# Side-chain variants of an antibody Fv against a bacterial toxin

The target is a bacterial toxin, or one domain of it: MAFYWNEDKNKQLKNQRAISFERIVVAIEEGHLIDVFENPNKEKYQNQLIMIVDIDGYAVCVPCVKEDNGDYFLKTLFPSRKYTKVYDLGGNK

The starting Fv, with heavy (HC) and light (LC) chains each numbered sequentially: VH: QITLKESGPTLVKPTQTLTLTCTVSGFSLTGYHVNWIRQPPGKALEWLGVISRLGYKEYNAAFMSRLTITKDNSKNQVVLTMNNMDPVDTATYYCARAYRRYANSALDYWGQGTLVTVSS VL: DIQMTQSPSSLSASVGDRVTITCKASQDVYKRLAWYQQKPGKAPKLLIYDATSLHTGVPDRFSGSGYGTDFTFTISSLQPEDIATYFCQQNYFFTSTFGQGTKLEIK

Predicted starting complex, target first:
């Protein structure tokens, strides 16, 4: 089981949000995967999952697709104030 | 005090559906992930699946065609349903809580287990 | 699937002996590994999480080491109450895999 992504998207995320997919993977390695859920819009986003990862006390949502071979394609990421509150994380420090 | 307790039938006939209920106390199902594990007599532990805090489910690929995990947060209950039982499914069934609030963590509290025998 | 291979499958040792059990993962699981003790007729009990961290109330004669694919569980001085089967478990993502177990007996 591995994680992979489009590197051009990863460069955009580094530039726009200062968060990379590599940083997400490190958080998972360190045991900071908070939760996972299916995208509510199953008609448009069939088989899409959203990972919630704790990055330095802030919840980061990571839309991804689980593939038949068990690998996960990471599509994008965005910080979430909603889930930072829901999971009672420390927020920006 | 944190507890989990499995309940349900102890004898099931081949082809029948098994339904087991894990009743939890001392923590909220919205705060922790709950796993199901089984152990055939004298054999290894087999991970069956997990239901996450937000209700996402994931199953062991070997069982996913017959296995459903659901929960009711207000009743503090997690339910395992396994269709088309066979004598090889004879095992002790456990529910267990993930350590802390993270999904990828060890299982810190386990139920006592319930032995389910599948025979004619 | 991540496979966990545990060895030995059984062993006998005397009280006071140092006991070592190993687990090997089929892929890198980093430090996402736990060790459990299971006594006959009882549920497993968490001993070690994150490869090396003792769970609350676990005696310090128990220890774990390793990172990546190769992990070791050690009892520094075996006690009579340590008769059990020991399991490793990977928890790298939201799915899990157990090793086949090591049955420990006292001579």
């Amino acid at each position: 089981m591995a994680f992979y992504w489009n590197e051009d998207k990863n460069k955009q995320l580094k530039n726009q949000r200062a968060i990379s997919f590599e940083r997400i993977v490190v958080a998972i390695e360190e045991g900071h995967l908070i939760d996972v859920f299916e995208n509510p819009n199953k008609e448009k986003y069939q088989n899409q999952l959203i990972m919630i990862v704790d990055i330095d006390g802030y919840a980061v949502c990571v839309p991804c697709v689980k593939e038949d071979n068990g690998d996960y394609f990471l599509k994008t990421l965005f910080p979430s104030r909603k889930y930072t509150k829901v999971y009672d994380l420390g927020g920006n420090k | 005090q944190i507890t989990l307790k499995e309940s349900g039938p102890t004898l099931v006939k081949p082809t029948q559906t098994l339904t087991l209920t894990c009743t939890v106390s001392g923590f909220s199902l919205t705060g922790y992930h709950v796993n199901w594990i089984r152990q055939p007599p004298g054999k290894a532990l087999e991970w069956l699946g997990v239901i996450s805090r937000l209700g996402y489910k994931e199953y062991n690929a070997a069982f996913m065609s017959r296995l459903t995990i659901t929960k009711d947060n207000s009743k503090n209950q997690v339910v395992l349903t396994m269709n088309n039982m066979d004598p090889v499914d004879t095992a002790t069934y456990y529910c267990a809580r993930a350590y802390r609030r993270y999904a990828n963590s060890a299982l810190d509290y386990w139920g006592q287990g319930t032995l389910v025998t599948v025979s004619s | 699937d991540i496979q966990m291979t545990q060895s030995p499958s059984s062993l006998s040792a005397s009280v006071g002996d140092r006991v070592t059990i190993t687990c090997k993962a089929s892929q890198d699981v980093y430090k996402r590994l736990a060790w459990y003790q299971q006594k006959p007729g009882k549920a497993p009990k968490l001993l070690i999480y994150d490869a090396t961290s003792l769970h609350t109330g676990v005696p310090d004669r128990f220890s774990g080491s390793g990172y990546g694919t190769d992990f070791t569980f050690t009892i520094s001085s075996l006690q009579p109450e340590d008769i059990a089967t020991y399991f490793c478990q990977q928890n790298y993502f939201f799915t899990s895999t157990f090793g086949q177990g090591t049955k420990l007996e006292i001579k």

Every structure and outcome here is computed, and none rests on a measurement.

(1) The first variant is LC Y92→A, at a CDR-L3 tyrosine that lies against target M1, F3, I28 and E29. At a first look, the mutation seems to hurt predicted binding severely. The variant cannot be placed on the target with confidence, so its contacts are unknown. The ring probably supplies a broad surface that a methyl group cannot replace. The starting design remains the baseline.

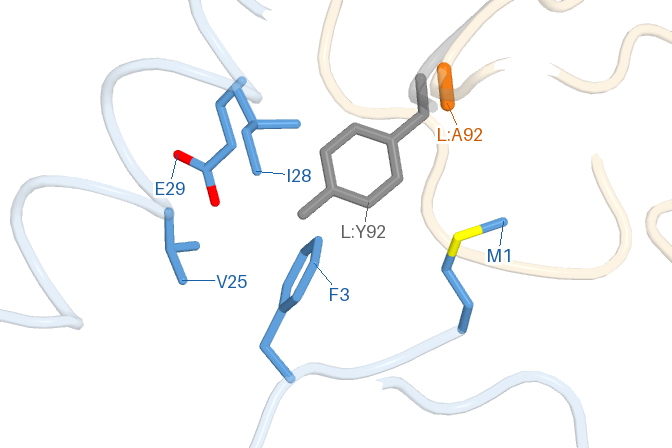
LC Y92→A beside target M1, F3, I28 and E29, with the old side chain gray, the new one orange and target residues blue. Dashes in these pictures mark polar contacts in a single prediction; some don't hold up in repeat predictions, and the text doesn't count them.

(2) HC H33→A replaces a CDR-H1 histidine that hydrogen-bonds to the backbone of target I34 and touches target D35. Predicted binding goes down. Alanine makes no lasting contact with the target, which suggests that it is too short for this site.

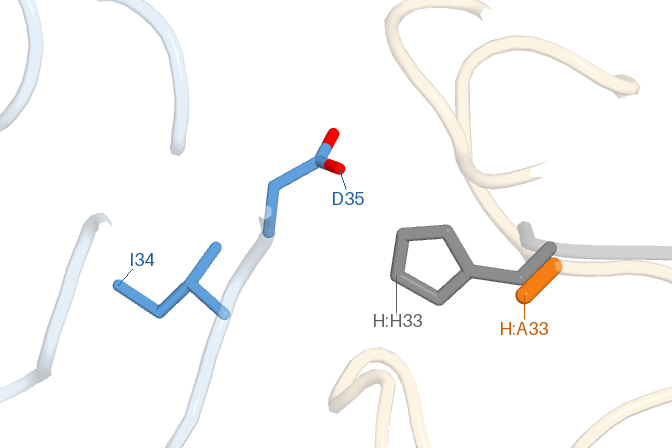
HC H33→A with target I34 and D35.

(3) HC N104→V alters a CDR-H3 asparagine that hydrogen-bonds to the target backbone at I28 and L33 and rests on target G31 and L33. The modelled complex binds less tightly than the baseline. Valine only grazes target L33, and HC Y102 loses its contact with that residue. The likely cost is the amide, since a hydrocarbon side chain cannot satisfy polar backbone groups.

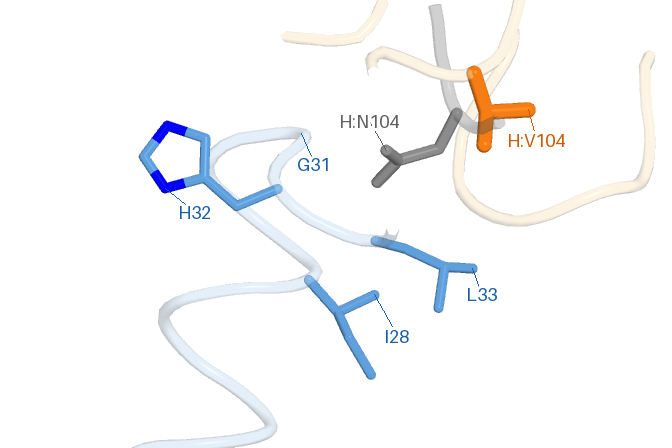
HC N104→V with target I28, G31 and L33.

(4) HC L54→S changes a CDR-H2 leucine that sits against target F37, Y83 and Y87 while its backbone hydrogen-bonds to target D35. The mutation appears to help predicted binding. Serine gives up the aromatic contacts, keeps the backbone bond, and adds hydrogen bonds to target D35 and the backbone of target V36. These polar interactions apparently outweigh the lost packing. This variant becomes the baseline.

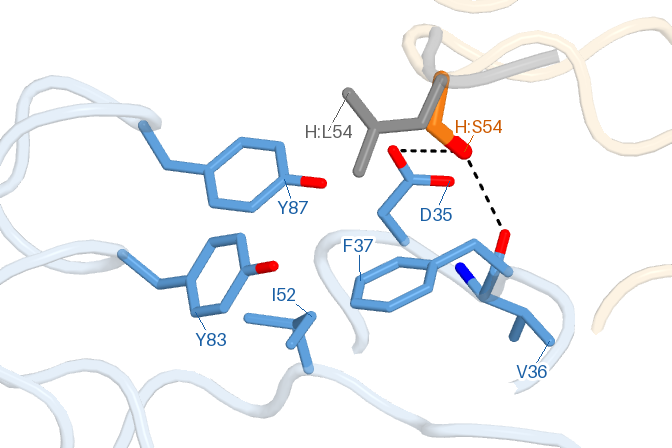
HC L54→S with target D35, V36, F37, Y83 and Y87.

(5) LC F94→H exchanges a CDR-L3 phenylalanine, which in the baseline touches target V36, for a more polar ring. Computed binding stays put. Histidine also reaches target V36, although HC S54 loses its bond to that residue's backbone. Either ring seems adequate for this modest contact, and the mutation is not kept.

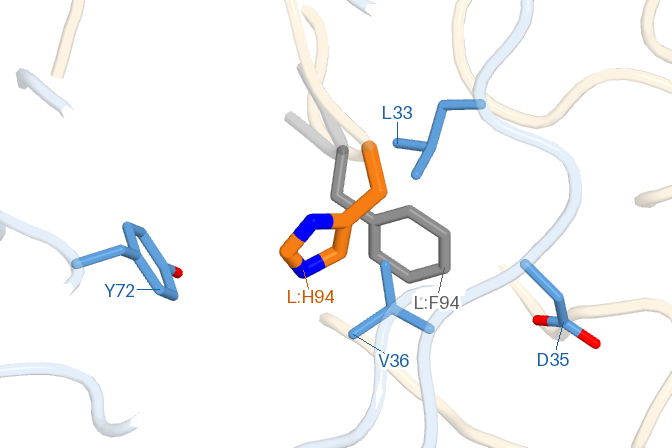
LC F94→H with target L33, V36 and Y72.

(6) HC Y102→L replaces a CDR-H3 tyrosine that covers target G31 through I34 and both touches and hydrogen-bonds to target D54. The complex is predicted to bind about as tightly as the baseline. Leucine merely brushes target G31, L33 and I34. Also lost are the HC S54 backbone bond to target D35, an LC R32 bond to the backbone of target E29, and the LC F94 contact with target V36. The contacts do not explain why these losses cost so little. The baseline keeps tyrosine.

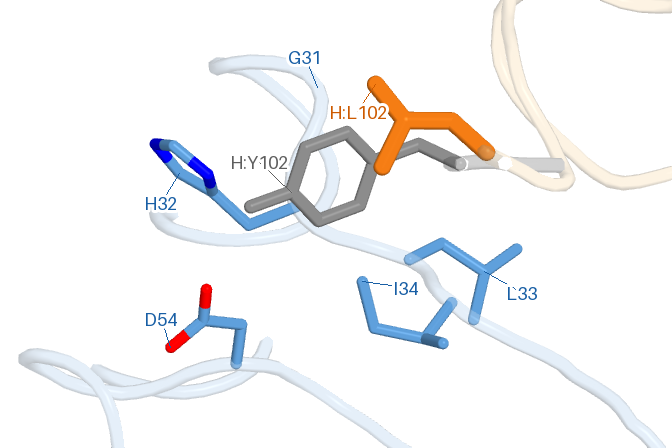
HC Y102→L with target G31 through I34 and D54.

(7) HC S54→I puts a branched hydrocarbon in place of the serine that hydrogen-bonds to target D35 and V36. This seems to hurt modelled binding. Isoleucine leans on target F37 and Y87 but makes none of those bonds, even the one from its backbone. Nonpolar contact is probably poor compensation for them.

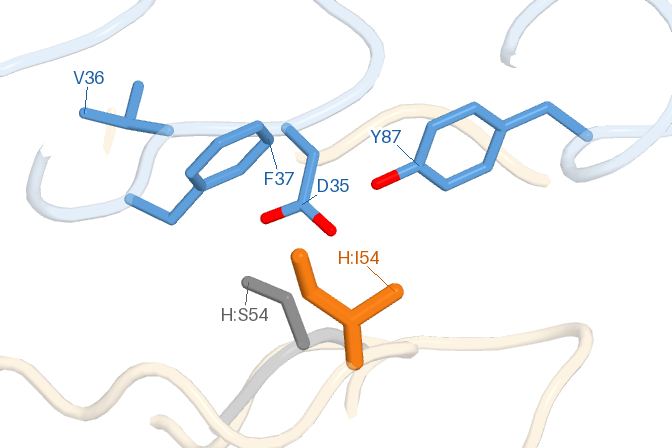
HC S54→I with target D35, V36, F37 and Y87.

(8) HC S54→H replaces the same serine, the partner of target D35 and V36, with a larger polar residue. Expected binding goes down. Histidine touches only target F37, and LC F94 loses its contact with target V36. Polarity alone thus appears insufficient: the side chain probably must also be small enough for the hydrogen bonds to form.

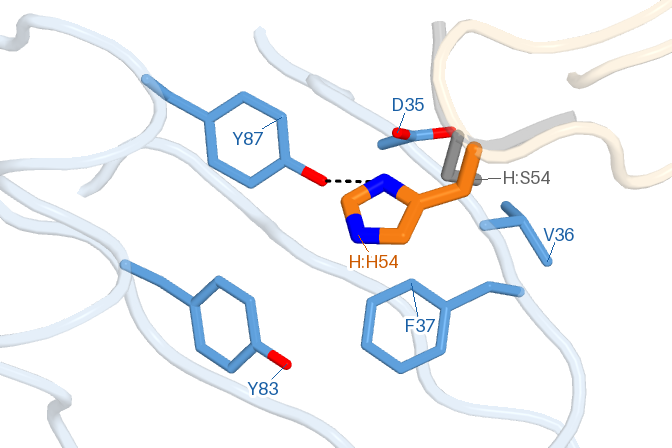
HC S54→H with target D35, V36 and F37.

(9) HC Y56→E changes a CDR-H2 tyrosine that lies across target V36, F37, E38 and L49. The computed complex binds less tightly than the baseline. Of these, glutamate retains only target F37, and HC S54 loses its bond to the backbone of target V36. Reduced cover of a largely nonpolar patch is a likely cause, perhaps along with repulsion from target E38.

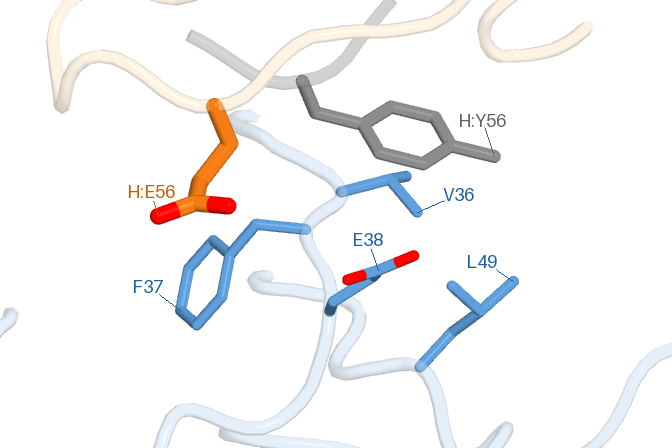
HC Y56→E with target V36, F37, E38 and L49.

(10) LC F94→L substitutes an aliphatic side chain for the ring that touches target V36. On the prediction, the mutation seems to help binding. Leucine keeps that contact, while HC Y102 stops packing against target D54 and LC R32 loses its bond to the backbone of target E29. Leucine may fit beside the valine better than a flat ring does, but the contacts do not account for the gain. The baseline now carries this mutation along with HC L54→S.

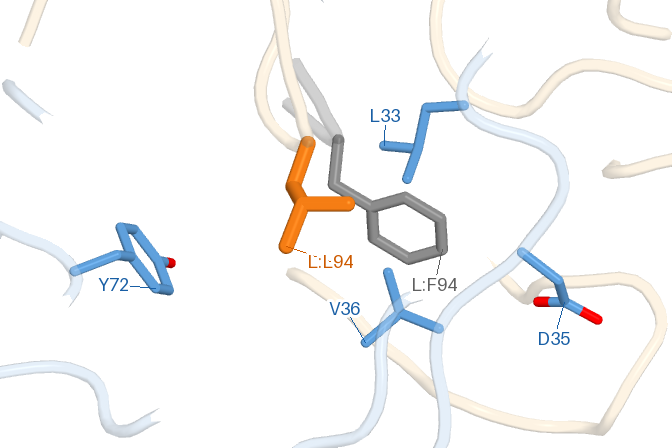
LC F94→L with target L33, V36 and Y72.

(11) HC R101→L replaces a CDR-H3 arginine that forms a salt bridge with target D88 in the baseline. Predicted binding falls. Leucine makes only a glancing contact with target I34. Being shorter and uncharged, it cannot pair with the aspartate, which probably explains the decline.

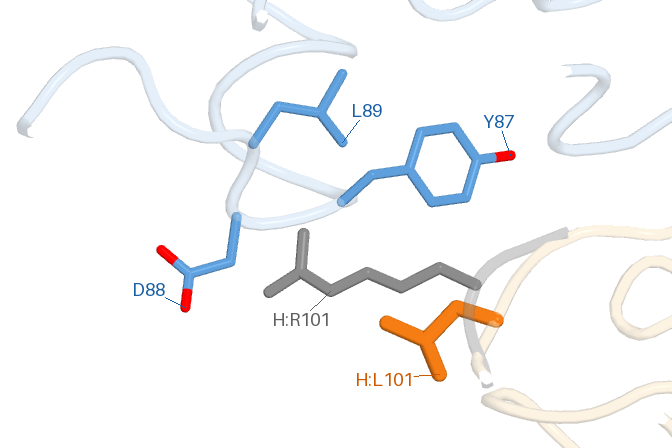
HC R101→L with target Y87, D88 and L89.

(12) HC R53→L alters a CDR-H2 arginine that rests against target Y87. The modelled complex binds about as tightly as the baseline. Leucine touches target D35 and Y87, and HC Y102 again packs against target D54. This arginine seems to serve mainly as a packing surface, which leucine can also provide. The mutation is not carried forward.

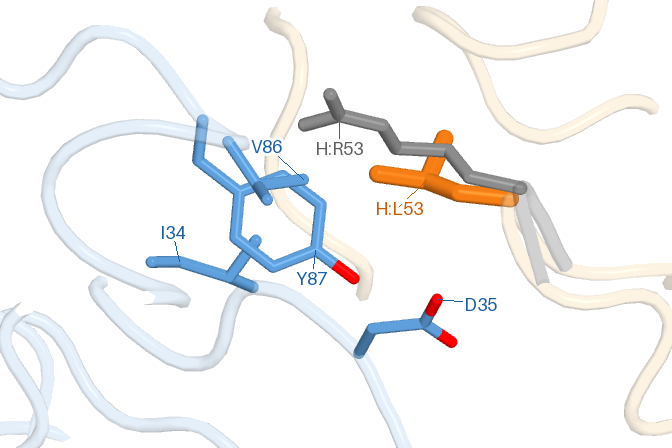
HC R53→L with target D35 and Y87.

(13) HC Y102→G removes the side chain that spans target G31 through I34 and hydrogen-bonds to target D54. The mutation seems neutral for predicted binding. Glycine makes only faint contact with target L33 and I34. Together with the leucine variant, this suggests that the tyrosine adds little net stability despite its extensive contacts. The baseline is unchanged.

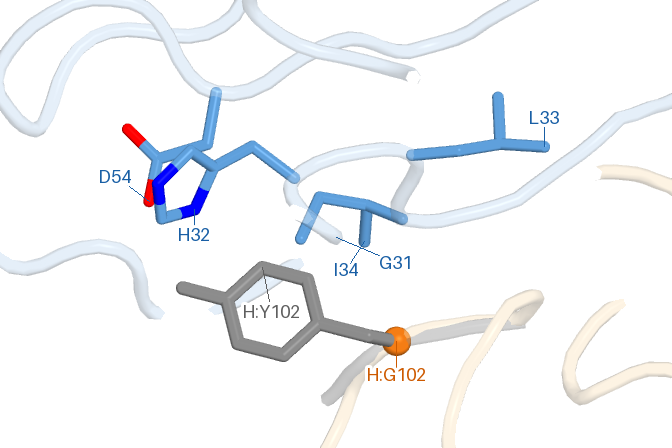
HC Y102→G with target G31 through I34 and D54.

(14) HC H33→R puts a long, charged side chain in place of the histidine that bonds to the backbone of target I34 and touches target D35. Computed binding goes down sharply. Arginine scarcely contacts either residue. HC E58 loses a salt bridge with target K66, and HC Y102 loses its contact with target H32 and its bond to target D54. Arginine probably fits too poorly to exploit the nearby aspartate and disturbs the surrounding interface.

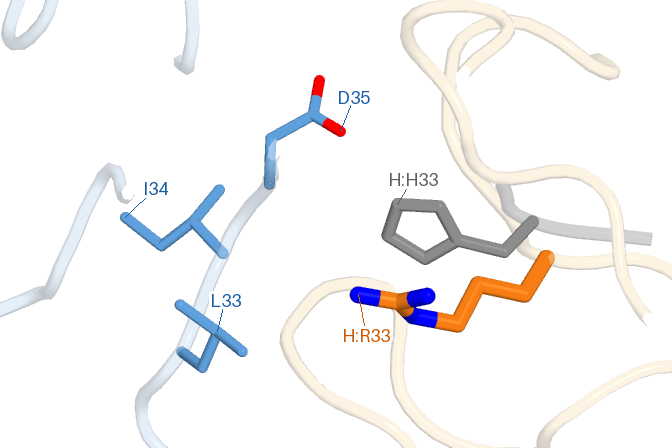
HC H33→R with target L33, I34 and D35.

(15) HC H33→L replaces that histidine, next to target I34 and D35, with a nonpolar residue of similar size. The complex is expected to bind about as tightly as the baseline. Leucine loses the hydrogen bond and only skims target I34, but HC Y102 gains packing against target D54, as does LC L94 against target L33. Given the alanine and arginine results, moderate size may matter more here than the bond. The baseline keeps histidine.

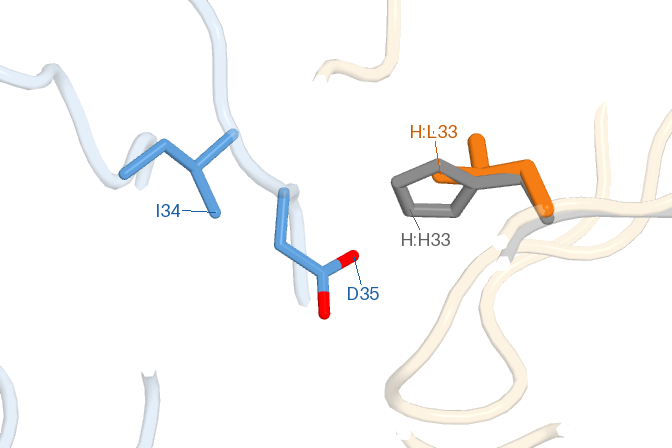
HC H33→L with target I34 and D35.

(16) HC S52→L changes a CDR-H2 serine that hydrogen-bonds to target D35. The mutation seems to help modelled binding. Leucine trades the bond for packing against target D35 and V36. New packing also joins HC R53 to target D35, HC Y102 to target D54 and LC L94 to target L33, while HC Y56 parts from target F37. With HC S54 still bonding to the aspartate, filling space is plausibly worth more here than another hydroxyl. This variant becomes the baseline.

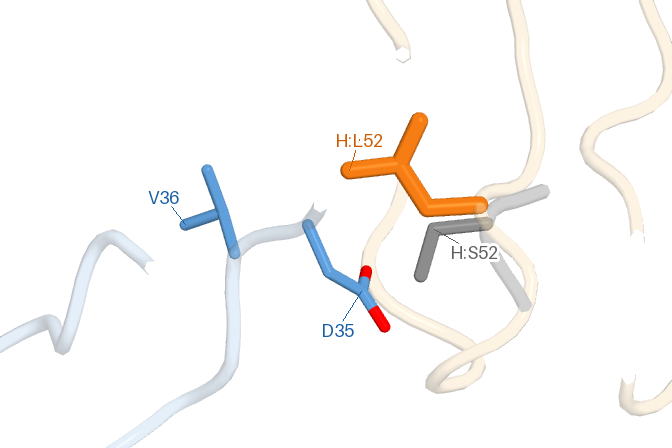
HC S52→L with target D35 and V36.

The best design combines HC S52→L, HC L54→S and LC F94→L. It is predicted to bind far better than the start, and its interface is modelled with confidence.

Its sequence is: VH: QITLKESGPTLVKPTQTLTLTCTVSGFSLTGYHVNWIRQPPGKALEWLGVILRSGYKEYNAAFMSRLTITKDNSKNQVVLTMNNMDPVDTATYYCARAYRRYANSALDYWGQGTLVTVSS VL: DIQMTQSPSSLSASVGDRVTITCKASQDVYKRLAWYQQKPGKAPKLLIYDATSLHTGVPDRFSGSGYGTDFTFTISSLQPEDIATYFCQQNYFLTSTFGQGTKLEIK

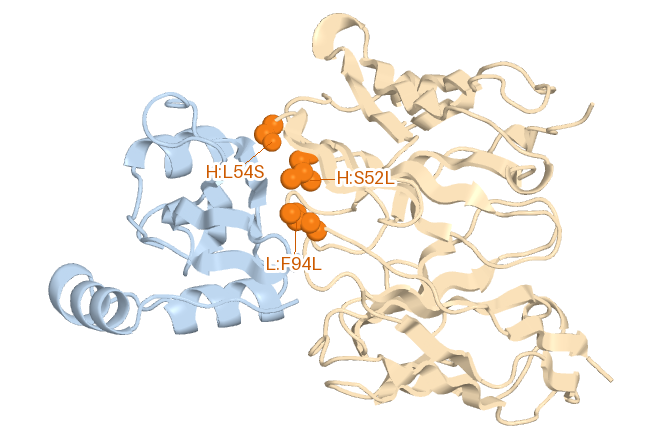
The final complex, with the target pale blue, the binder pale orange and the side chains that differ from the start as orange spheres.

The predictions favor a binder that hydrogen-bonds to the target stretch from L33 to V36 and covers the nonpolar surface beside it. In CDR-H2, this means a small hydroxyl side chain at HC 54, leucine at HC 52 and tyrosine at HC 56. In CDR-H3, it means an amide at HC 104 for the target backbone and a positive charge at HC 101 for target D88. CDR-L3 does best with tyrosine at LC 92, near target M1 and E29, and leucine at LC 94. HC 33 suits a medium-sized residue such as histidine or leucine, whereas HC 53 and HC 102 tolerate the replacements tried.

The predictions disfavor alanine at LC 92 and arginine at HC 33 most strongly. They also argue against alanine at HC 33, bulky residues at HC 54, glutamate at HC 56, and nonpolar replacements at HC 101 or HC 104.